User: I'd like to understand what a nanobody needs in order to hold 50S ribosomal protein L7ae from an Oscillospiraceae bacterium. Which surface of the target does the starting design cover? Both chains are numbered sequentially.
Target sequence: MTCIRLWRSSSMQVNDREEKALRMLGLAAKAGRATVGVPLICAALQKGIAGKTPLLVLLAADASENTKKRITDRTAYYQVPLYRITANCARLALTVGKRDGAVAAVGVSEPDLARAMITLLK
Starting nanobody: EVQLVESGGGLVQPGGSLRLSCAASGFTFSNYLMAWFRQAPGKEREGVSGIDEFAGVTYYADSVKGRFTISSDNAKNTVYLQMNSLRPEDTAVYYCARLAYYVEGGIVYATSAYWGKGTLVTVSS

Predicted complex (target, then binder):
């Protein structure tokens, strides 16, 4: 996959803005609007069902290289924004209520939360 | 099918202004990062400005900040680039694009694009 560096987005204070975005992710998860894990995200992107299709995807900092490549390729194909955040897989798992998990990626399908999260993470 | 048609290019003197338009069809443009790129003769294509209407976010290259303004009109499915205080170094073919992207470390990276055919802007005395 070929990518081109374009612009600096807003400077991100890792602790503050990302923490706010993760709280919004937790709300999306409680509302049933978080798609947890790469296989389910890829399936949801392919199906394209309104209200279920991710409007953005978060990718944990310590995801494997194969996972990073897969999710980057799929989100690029379906043209859904991807945010490679500094939180690790364990933190994403806690945020979405996974007790024993490591979660590499989460998709958000609720438009108001997605919009707010994109603004925070830009 | 995705179509992007640019217009508004032309010859202008230094210090002048032009407004470029990009009429989009085959998709709802407000769901995507839309962008203007430019390519001067003998140079690589570079990103000029971008707009994500869904999130209400705009981007500008440092070389155009304060002089160029990107905007959109959802009813017309059209993106605009208002170019003020034009300089000879702004001479280029300007392209509209629909982008796939990711963000890492506060930097936007384009991963793929649908391109328009371009419109020529010449800034010369």
């Amino acid at each position: 996959m070929t990518c081109i560096r374009l612009w600096r987005s807003s400077s991100m204070q890792v602790n503050d803005r990302e923490e706010k975005a993760l709280r919004m992710l937790g709300l999306a998860a409680k509302a049933g609007r978080a798609t947890v894990g790469v296989p389910l995200i890829c399936a949801a992107l392919q199906k394209g069902i309104a209200g279920k299709t991710p409007l953005l995807v978060l990718l944990a900092a310590d995801a494997s290289e194969n996972t990073k490549k897969r999710i980057t390729d799929r989100t690029a194909y379906y043209q859904v924004p991807l945010y490679r955040i500094t939180a690790n897989c364990a933190r994403l798992a806690l945020t979405v209520g996974k007790r024993d998990g490591a979660v590499a990626a989460v998709g958000v399908s609720e438009p108001d939360l997605a919009r707010a999260m994109i603004t925070l993470l830009k | 099918e995705v179509q992007l048609v640019e217009s508004g290019g032309g010859l202008v003197q230094p210090g002048g202004s032009l407004r470029l338009s990009c009429a989009a069809s085959g998709f709802t443009f407000s769901n995507y990062l839309m962008a203007w790129f430019r390519q001067a003769p003998g140079k690589e294509r570079e990103g000029v400005s971008g707009i994500d209407e869904f999130a209400g976010v705009t981007y500008y290259a440092d070389s155009v900040k304060g002089r160029f303004t990107i905007s959109s009109d959802n009813a017309k499915n059209t993106v605009y680039l208002q170019m003020n205080s034009l300089r000879p170094e702004d001479t280029a073919v300007y392209y509209c694009a629909r982008l796939a992207y990711y963000v890492e470390g506060g930097i936007v990276y384009a991963t793929s694009a649908y391109w328009g055919k371009g419109t020529l802007v010449t800034v010369s005395s």

Model: It covers a surface built from two target strands, I4 to W7 and L82 to R84, and a helix carrying P111, A114, R115 and I118. The patch mixes nonpolar side chains with positive ones: R5, R8, R84, R115 and K122. The binder's CDR3 runs along the strands, with V103, G106, V108 and A110 making backbone-to-backbone hydrogen bonds, while F54 in CDR2 rests against the helix. All of this is computed, not measured: the structures are models, and each call on binding reflects how a structure prediction model scored the interface.

User: Start with CDR2. What does G50D+D52N do?

Model: This mutant is expected to be a stronger binder, so both replacements enter the parent sequence. G50 only grazes target W7, whereas D50 forms a salt bridge with target R8, a natural match of opposite charges. Residue 52 touches I118 lightly before and after. Nearby, binder N31 gains a hydrogen bond to the backbone of L55, though G106 loses its backbone bonds to S9. The two replacements arrive together, so neither can claim the gain.

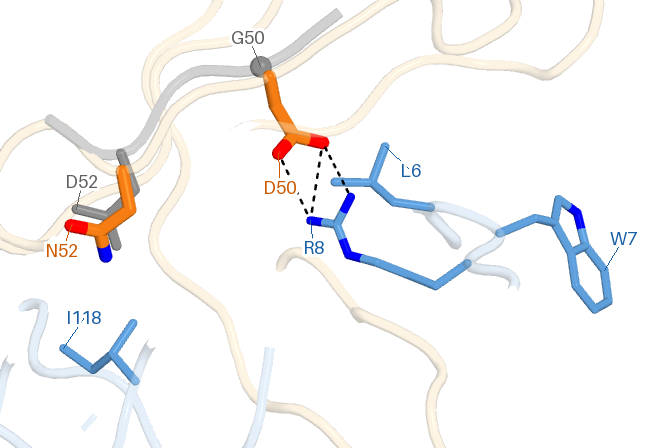
Close-up of G50D+D52N, with the old side chains gray, the new ones orange, and target residues L6, W7, R8 and I118 blue. The close-ups each come from a single predicted structure, whose polar contacts are dashed; the description keeps to bonds found in a majority of the models.

User: Now position 50 again, with the opposite charge: D50K?

Model: D50K is predicted to be damaging, and the parent sequence keeps D50. The salt bridge with R8 disappears, and K50 lies against W7 instead. N31 also lets go of L55 and P81, although G106 recovers its bonds to S9. A likely reason is that lysine brings a positive charge to a surface that already has R8 close by.

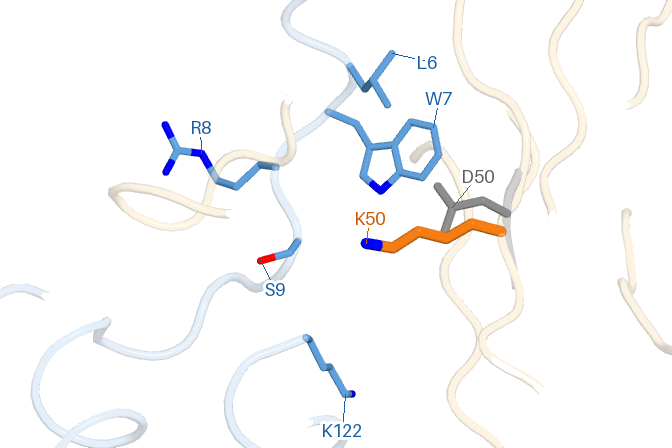
Close-up of D50K with target residues L6, W7, R8, S9 and K122.

User: Two CDR3 tyrosines next. What about Y109F+Y114G?

Model: The pair is computed to be strongly unfavorable, and neither replacement is kept. In the parent sequence, Y109 sits against target C3 and R5, while Y114 has only slight contact with Q79. The mutant gives no reliable model of the complex, so there are no new contacts to compare. One replacement removes a hydroxyl and the other a whole aromatic side chain; which matters more is unresolved.

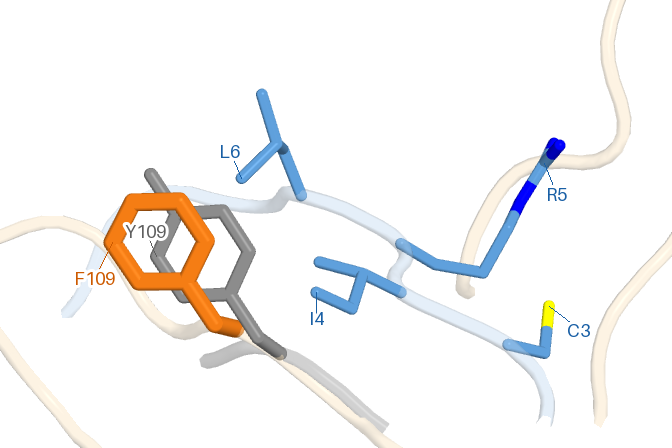
Close-up of Y109F with target residues C3, I4, R5 and L6.

User: Further along CDR3, what happens with T111I+A113L?

Model: It is expected to be a much weaker binder, so T111 and A113 stay. T111 lightly touches M1, C3 and A76 on the target, and A113 has no lasting contact there. Both replacements add nonpolar bulk, but the prediction doesn't settle on a trustworthy pose, and the old contacts don't explain so large a loss.

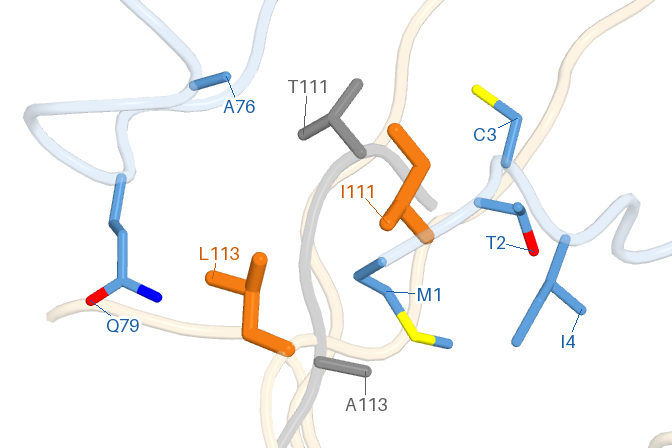
Close-up of T111I+A113L, laid onto the earlier design's pose, with target residues M1, T2, C3, I4, A76 and Q79.

User: And L99Y+T111E, also in CDR3?

Model: This mutant is predicted to be highly damaging; the parent sequence is unchanged. L99 makes a glancing contact with target L6, and T111 has the same light contacts as before. Once more the model finds no dependable arrangement. The larger ring at 99 and the new negative charge at 111 are both suspects, and this mutant can't separate them.

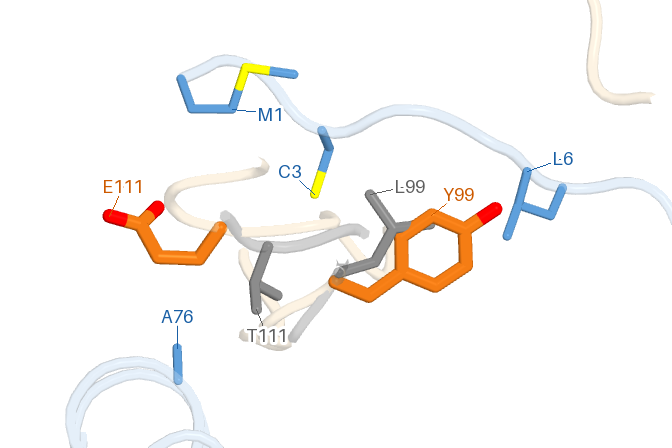
Close-up of L99Y+T111E, laid onto the earlier design's pose, with target residues M1, C3, L6 and A76.

User: Let's pair CDR2 with CDR3: F54D+T111I?

Model: The call is strongly unfavorable, and both original residues remain. F54 has much to lose: it contacts L55, P111, A114, R115 and I118, and its backbone hydrogen-bonds to R115. Aspartate is smaller and charged, so it probably suits this largely nonpolar pocket poorly. Still, T111I came along too, and no convincing pose emerges to divide the blame.

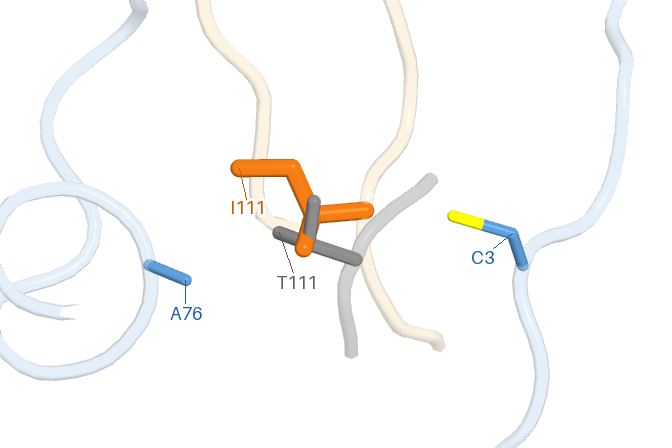
Close-up of T111I, laid onto the earlier design's pose, with target residues C3 and A76.

User: What if position 54 stays nonpolar, with F54M alone?

Model: F54M is expected to be a weaker binder, though the drop is smaller than for the previous mutant. M54 still reaches L55 and P111 but gives up A114, I118 and R115, including the backbone bond to R115. Methionine is nonpolar but lacks the aromatic ring, which probably leaves the helix less well covered. The parent sequence keeps F54.

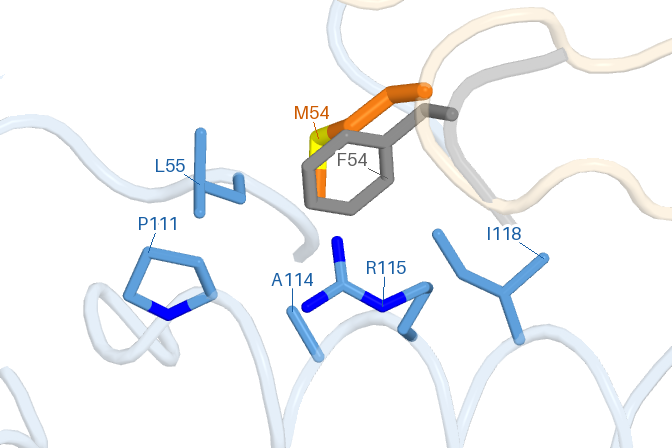
Close-up of F54M with target residues L55, P111, A114, R115 and I118.

User: Now one replacement in CDR1 and one in CDR3: L33P+A100L?

Model: The parent sequence keeps L33 and A100, because this mutant is computed to be strongly unfavorable. L33 brushes target L6 and R8, and A100 rests on Q79. Proline restricts the backbone and leucine is bulkier than alanine, so either could plausibly disturb the fit. With no reliable model of the mutant, that remains a guess.

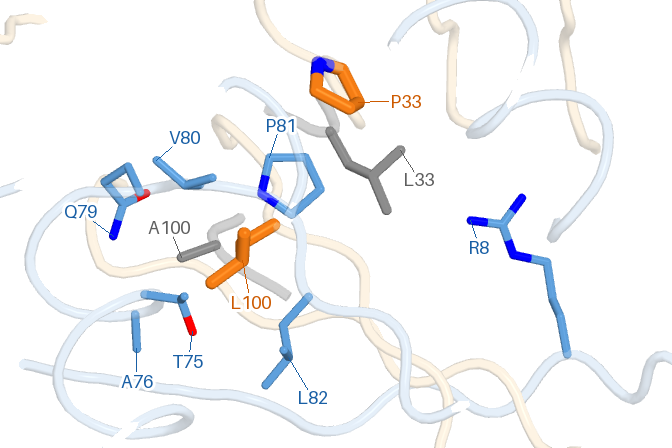
Close-up of L33P+A100L with target residues R8, T75, A76, Q79, V80, P81 and L82.

User: A single CDR3 replacement, then: Y102K?

Model: It is predicted to be severely damaging and isn't carried forward. Y102 lies against T72, L82 and R84 of the target. Lysine loses the aromatic ring and brings a positive charge towards R84, which is also positive; that is the likely problem. The mutant yields no pose worth trusting, so its actual contacts are unknown.

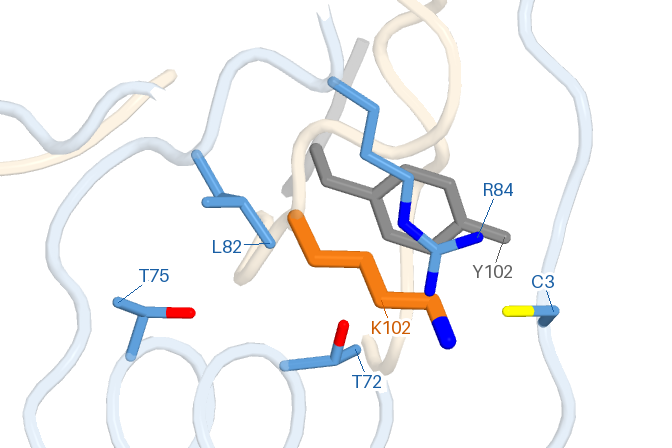
Close-up of Y102K, laid onto the earlier design's pose, with target residues C3, T72, T75, L82 and R84.

User: How about Y32T+I107R, in CDR1 and CDR3?

Model: This mutant is expected to be a stronger binder, and both replacements join the parent sequence. T32 settles against Q79, which Y32 only skimmed. I107 contacts R5 and W7, while R107 keeps just a slight touch on W7. Elsewhere, the side chain of Y59 gains a hydrogen bond to the backbone of R8, and Y101 loses one to Y83. These mixed changes don't clearly explain the gain, nor do they show which replacement provides it.

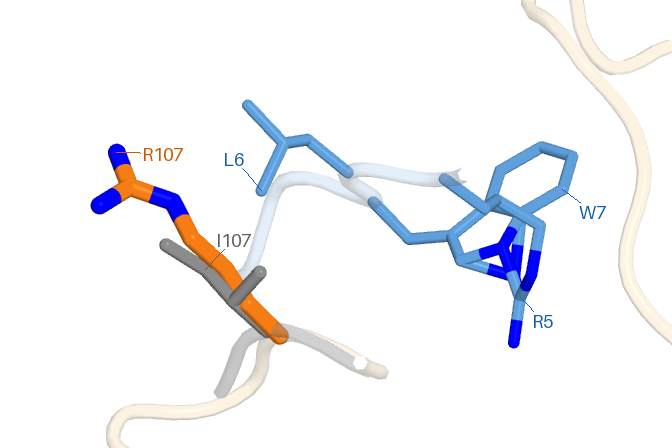
Close-up of I107R with target residues R5, L6 and W7.

User: With several arginines on the target, what does an acid in the middle of CDR3 do: V108D?

Model: V108D is computed to be strongly unfavorable, so V108 stays. V108 has light contacts with R5, L6, W7 and K122. D108 does form a salt bridge with R8, and D50 gains one with K122, yet the prediction still falls sharply. Perhaps placing a charge beside nonpolar L6 and W7 costs more than the new pairing returns.

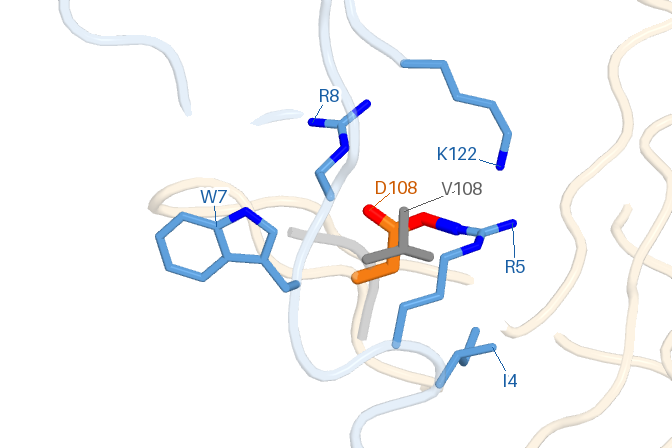
Close-up of V108D with target residues I4, R5, W7, R8 and K122.

User: Back to position 50, returning it to the starting residue: D50G?

Model: This one is predicted to be advantageous, so G50 returns to the parent sequence. D50 now contacts and hydrogen-bonds to W7; G50 merely touches it. In exchange, the backbone of G47 bonds to W7, and Y59 reaches S9 and K122, though it loses its bond to R8. Glycine's small size may let these neighbors sit closer. The result also suggests that D50 isn't essential to the earlier gain of G50D+D52N, at least in this background.

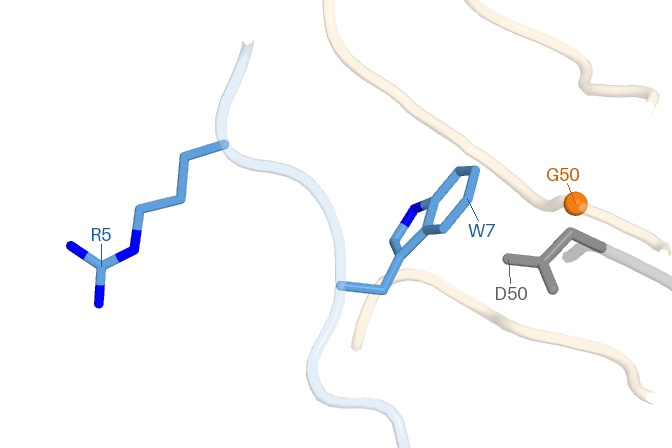
Close-up of D50G with target residues R5 and W7.

User: And reversing position 107 in the same way, R107I?

Model: It is predicted to be tolerated, with essentially no change, and the parent sequence keeps R107. That arginine contacts R5, W7 and R8, and its side chain hydrogen-bonds to the backbone of L6, but it also sits near the like charges of R5 and R8. I107 contacts only R5. Lost contacts and relieved repulsion may roughly cancel.

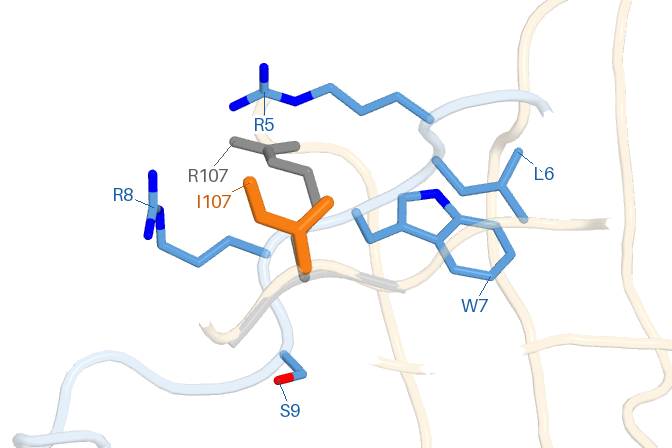
Close-up of R107I with target residues R5, L6, W7, R8 and S9.

User: Two subtle CDR3 replacements: Y102F+G106S?

Model: The mutant is expected to be a weaker binder, so neither is adopted. F102 keeps the contacts of Y102 with C3, L82 and R84, and S106 keeps the backbone hydrogen bonds of G106 to S9. The contacts therefore don't explain the loss, and nothing shows which replacement causes it.

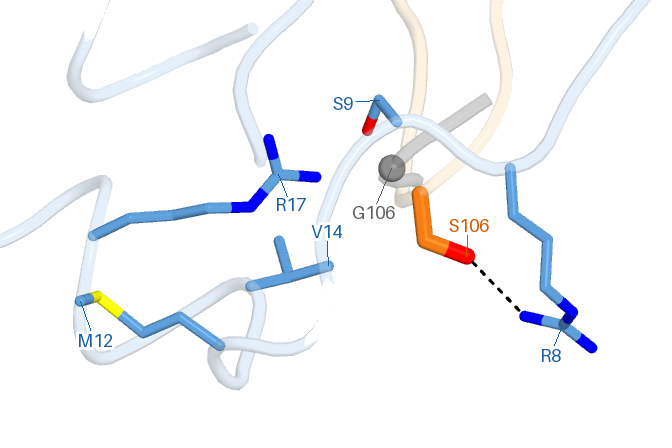
Close-up of G106S with target residues R8, S9, M12, V14 and R17.

User: What about adding two tyrosines, F54Y+L99Y?

Model: That is predicted to be highly damaging, and F54 and L99 remain. Y54 still meets R115 and I118 and gains L55, but loses P111 and A114. Y99 now presses on L6. Meanwhile G47 loses its bond to W7, and R107 loses its bond to L6. The added polarity at 54 or the added size at 99 could be responsible; the pair doesn't say which.

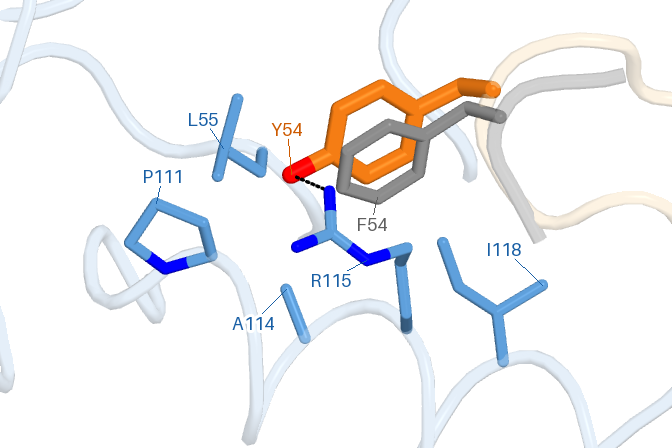
Close-up of F54Y with target residues L55, P111, A114, R115 and I118.

User: Position 50 once more, now with a bulky nonpolar residue: G50L?

Model: G50L is computed to be strongly unfavorable; G50 stays. Leucine makes only a faint contact with I4, and the whole binder shifts on the target. N31 loses L55 and P81, and T32 loses Q79. The likely reason is size: the extra bulk doesn't fit where glycine does.

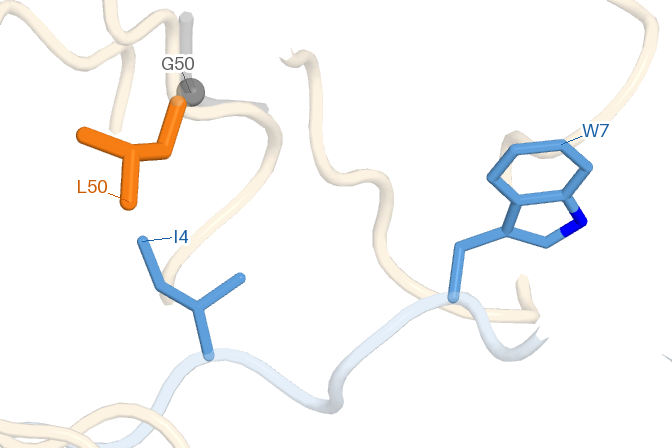
Close-up of G50L with target residues I4 and W7.

User: And an acid near the end of CDR3, A110D?

Model: This mutant is expected to be a much weaker binder, so A110 is retained. A110 shares backbone hydrogen bonds with I4 and rests on L6. D110 loses both, turning to T2 and I4 instead. E104 gains a salt bridge with K68, but that doesn't rescue the prediction. A charged side chain probably suits the place next to L6 less well than a small nonpolar one.

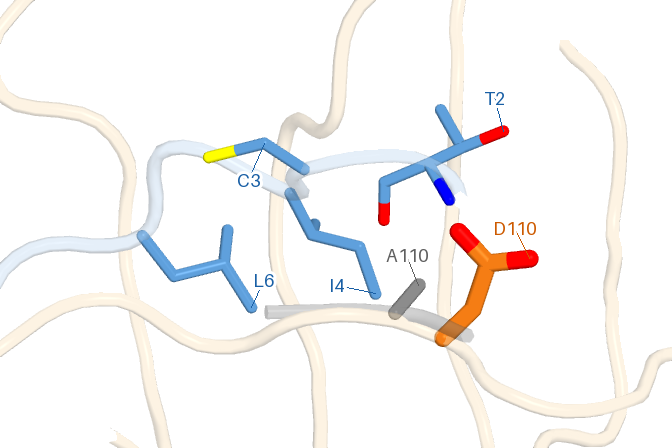
Close-up of A110D with target residues T2, C3, I4 and L6.

User: Finally, N52D+R107I?

Model: The pair is predicted to be severely damaging, and the parent sequence stands. N52 lightly touches P81 and I118; D52 has no lasting contact with the target. I107 again keeps only R5. Since R107I alone makes almost no difference, the loss points to N52D, perhaps because its negative charge finds no partner here.

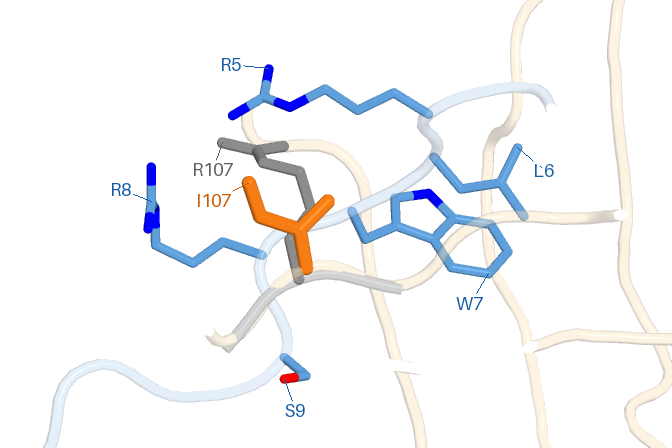
Close-up of R107I with target residues R5, L6, W7, R8 and S9.

User: So which sequence comes out on top?

Model: The best is the parent sequence as it stands after D50G. It differs from the starting design by Y32T, D52N and I107R, and is expected to be a far stronger binder than that design.
Final nanobody: EVQLVESGGGLVQPGGSLRLSCAASGFTFSNTLMAWFRQAPGKEREGVSGINEFAGVTYYADSVKGRFTISSDNAKNTVYLQMNSLRPEDTAVYYCARLAYYVEGGRVYATSAYWGKGTLVTVSS

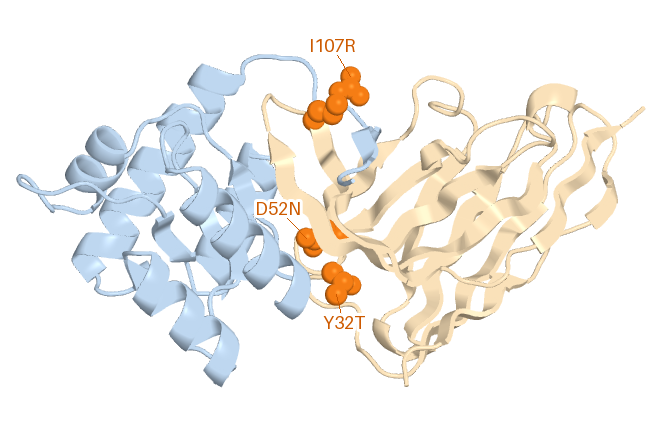
The whole final complex, with the target pale blue, the binder pale orange, and the side chains that differ from the start shown as orange spheres.

User: What, then, does this target want from a binder?

Model: The predictions favor an aromatic, nonpolar side chain at 54 to cover the helix: F54M alone is weaker, and D and Y both lose in pairs. They favor an aromatic at 102, against L82 and R84, and disfavor lysine there; whether the tyrosine hydroxyl matters is open. Along the target's first strand, they favor nonpolar V108 and small A110, which help CDR3 pair with it.

At 50, glycine is favored in the final background, with bulk the thing to avoid. At 52, asparagine looks better than aspartate, by inference from the last mutant. Position 107 accepts arginine or isoleucine about equally, while the benefit of T32 is never isolated.

The main caution concerns charge. The target's arginines seem to invite acids, yet D108 is predicted to be damaging even with a salt bridge to R8. Positions 33, 99, 100, 106, 109, 111, 113 and 114 change only in losing pairs, so the predictions give reason for care there, but no firm rule.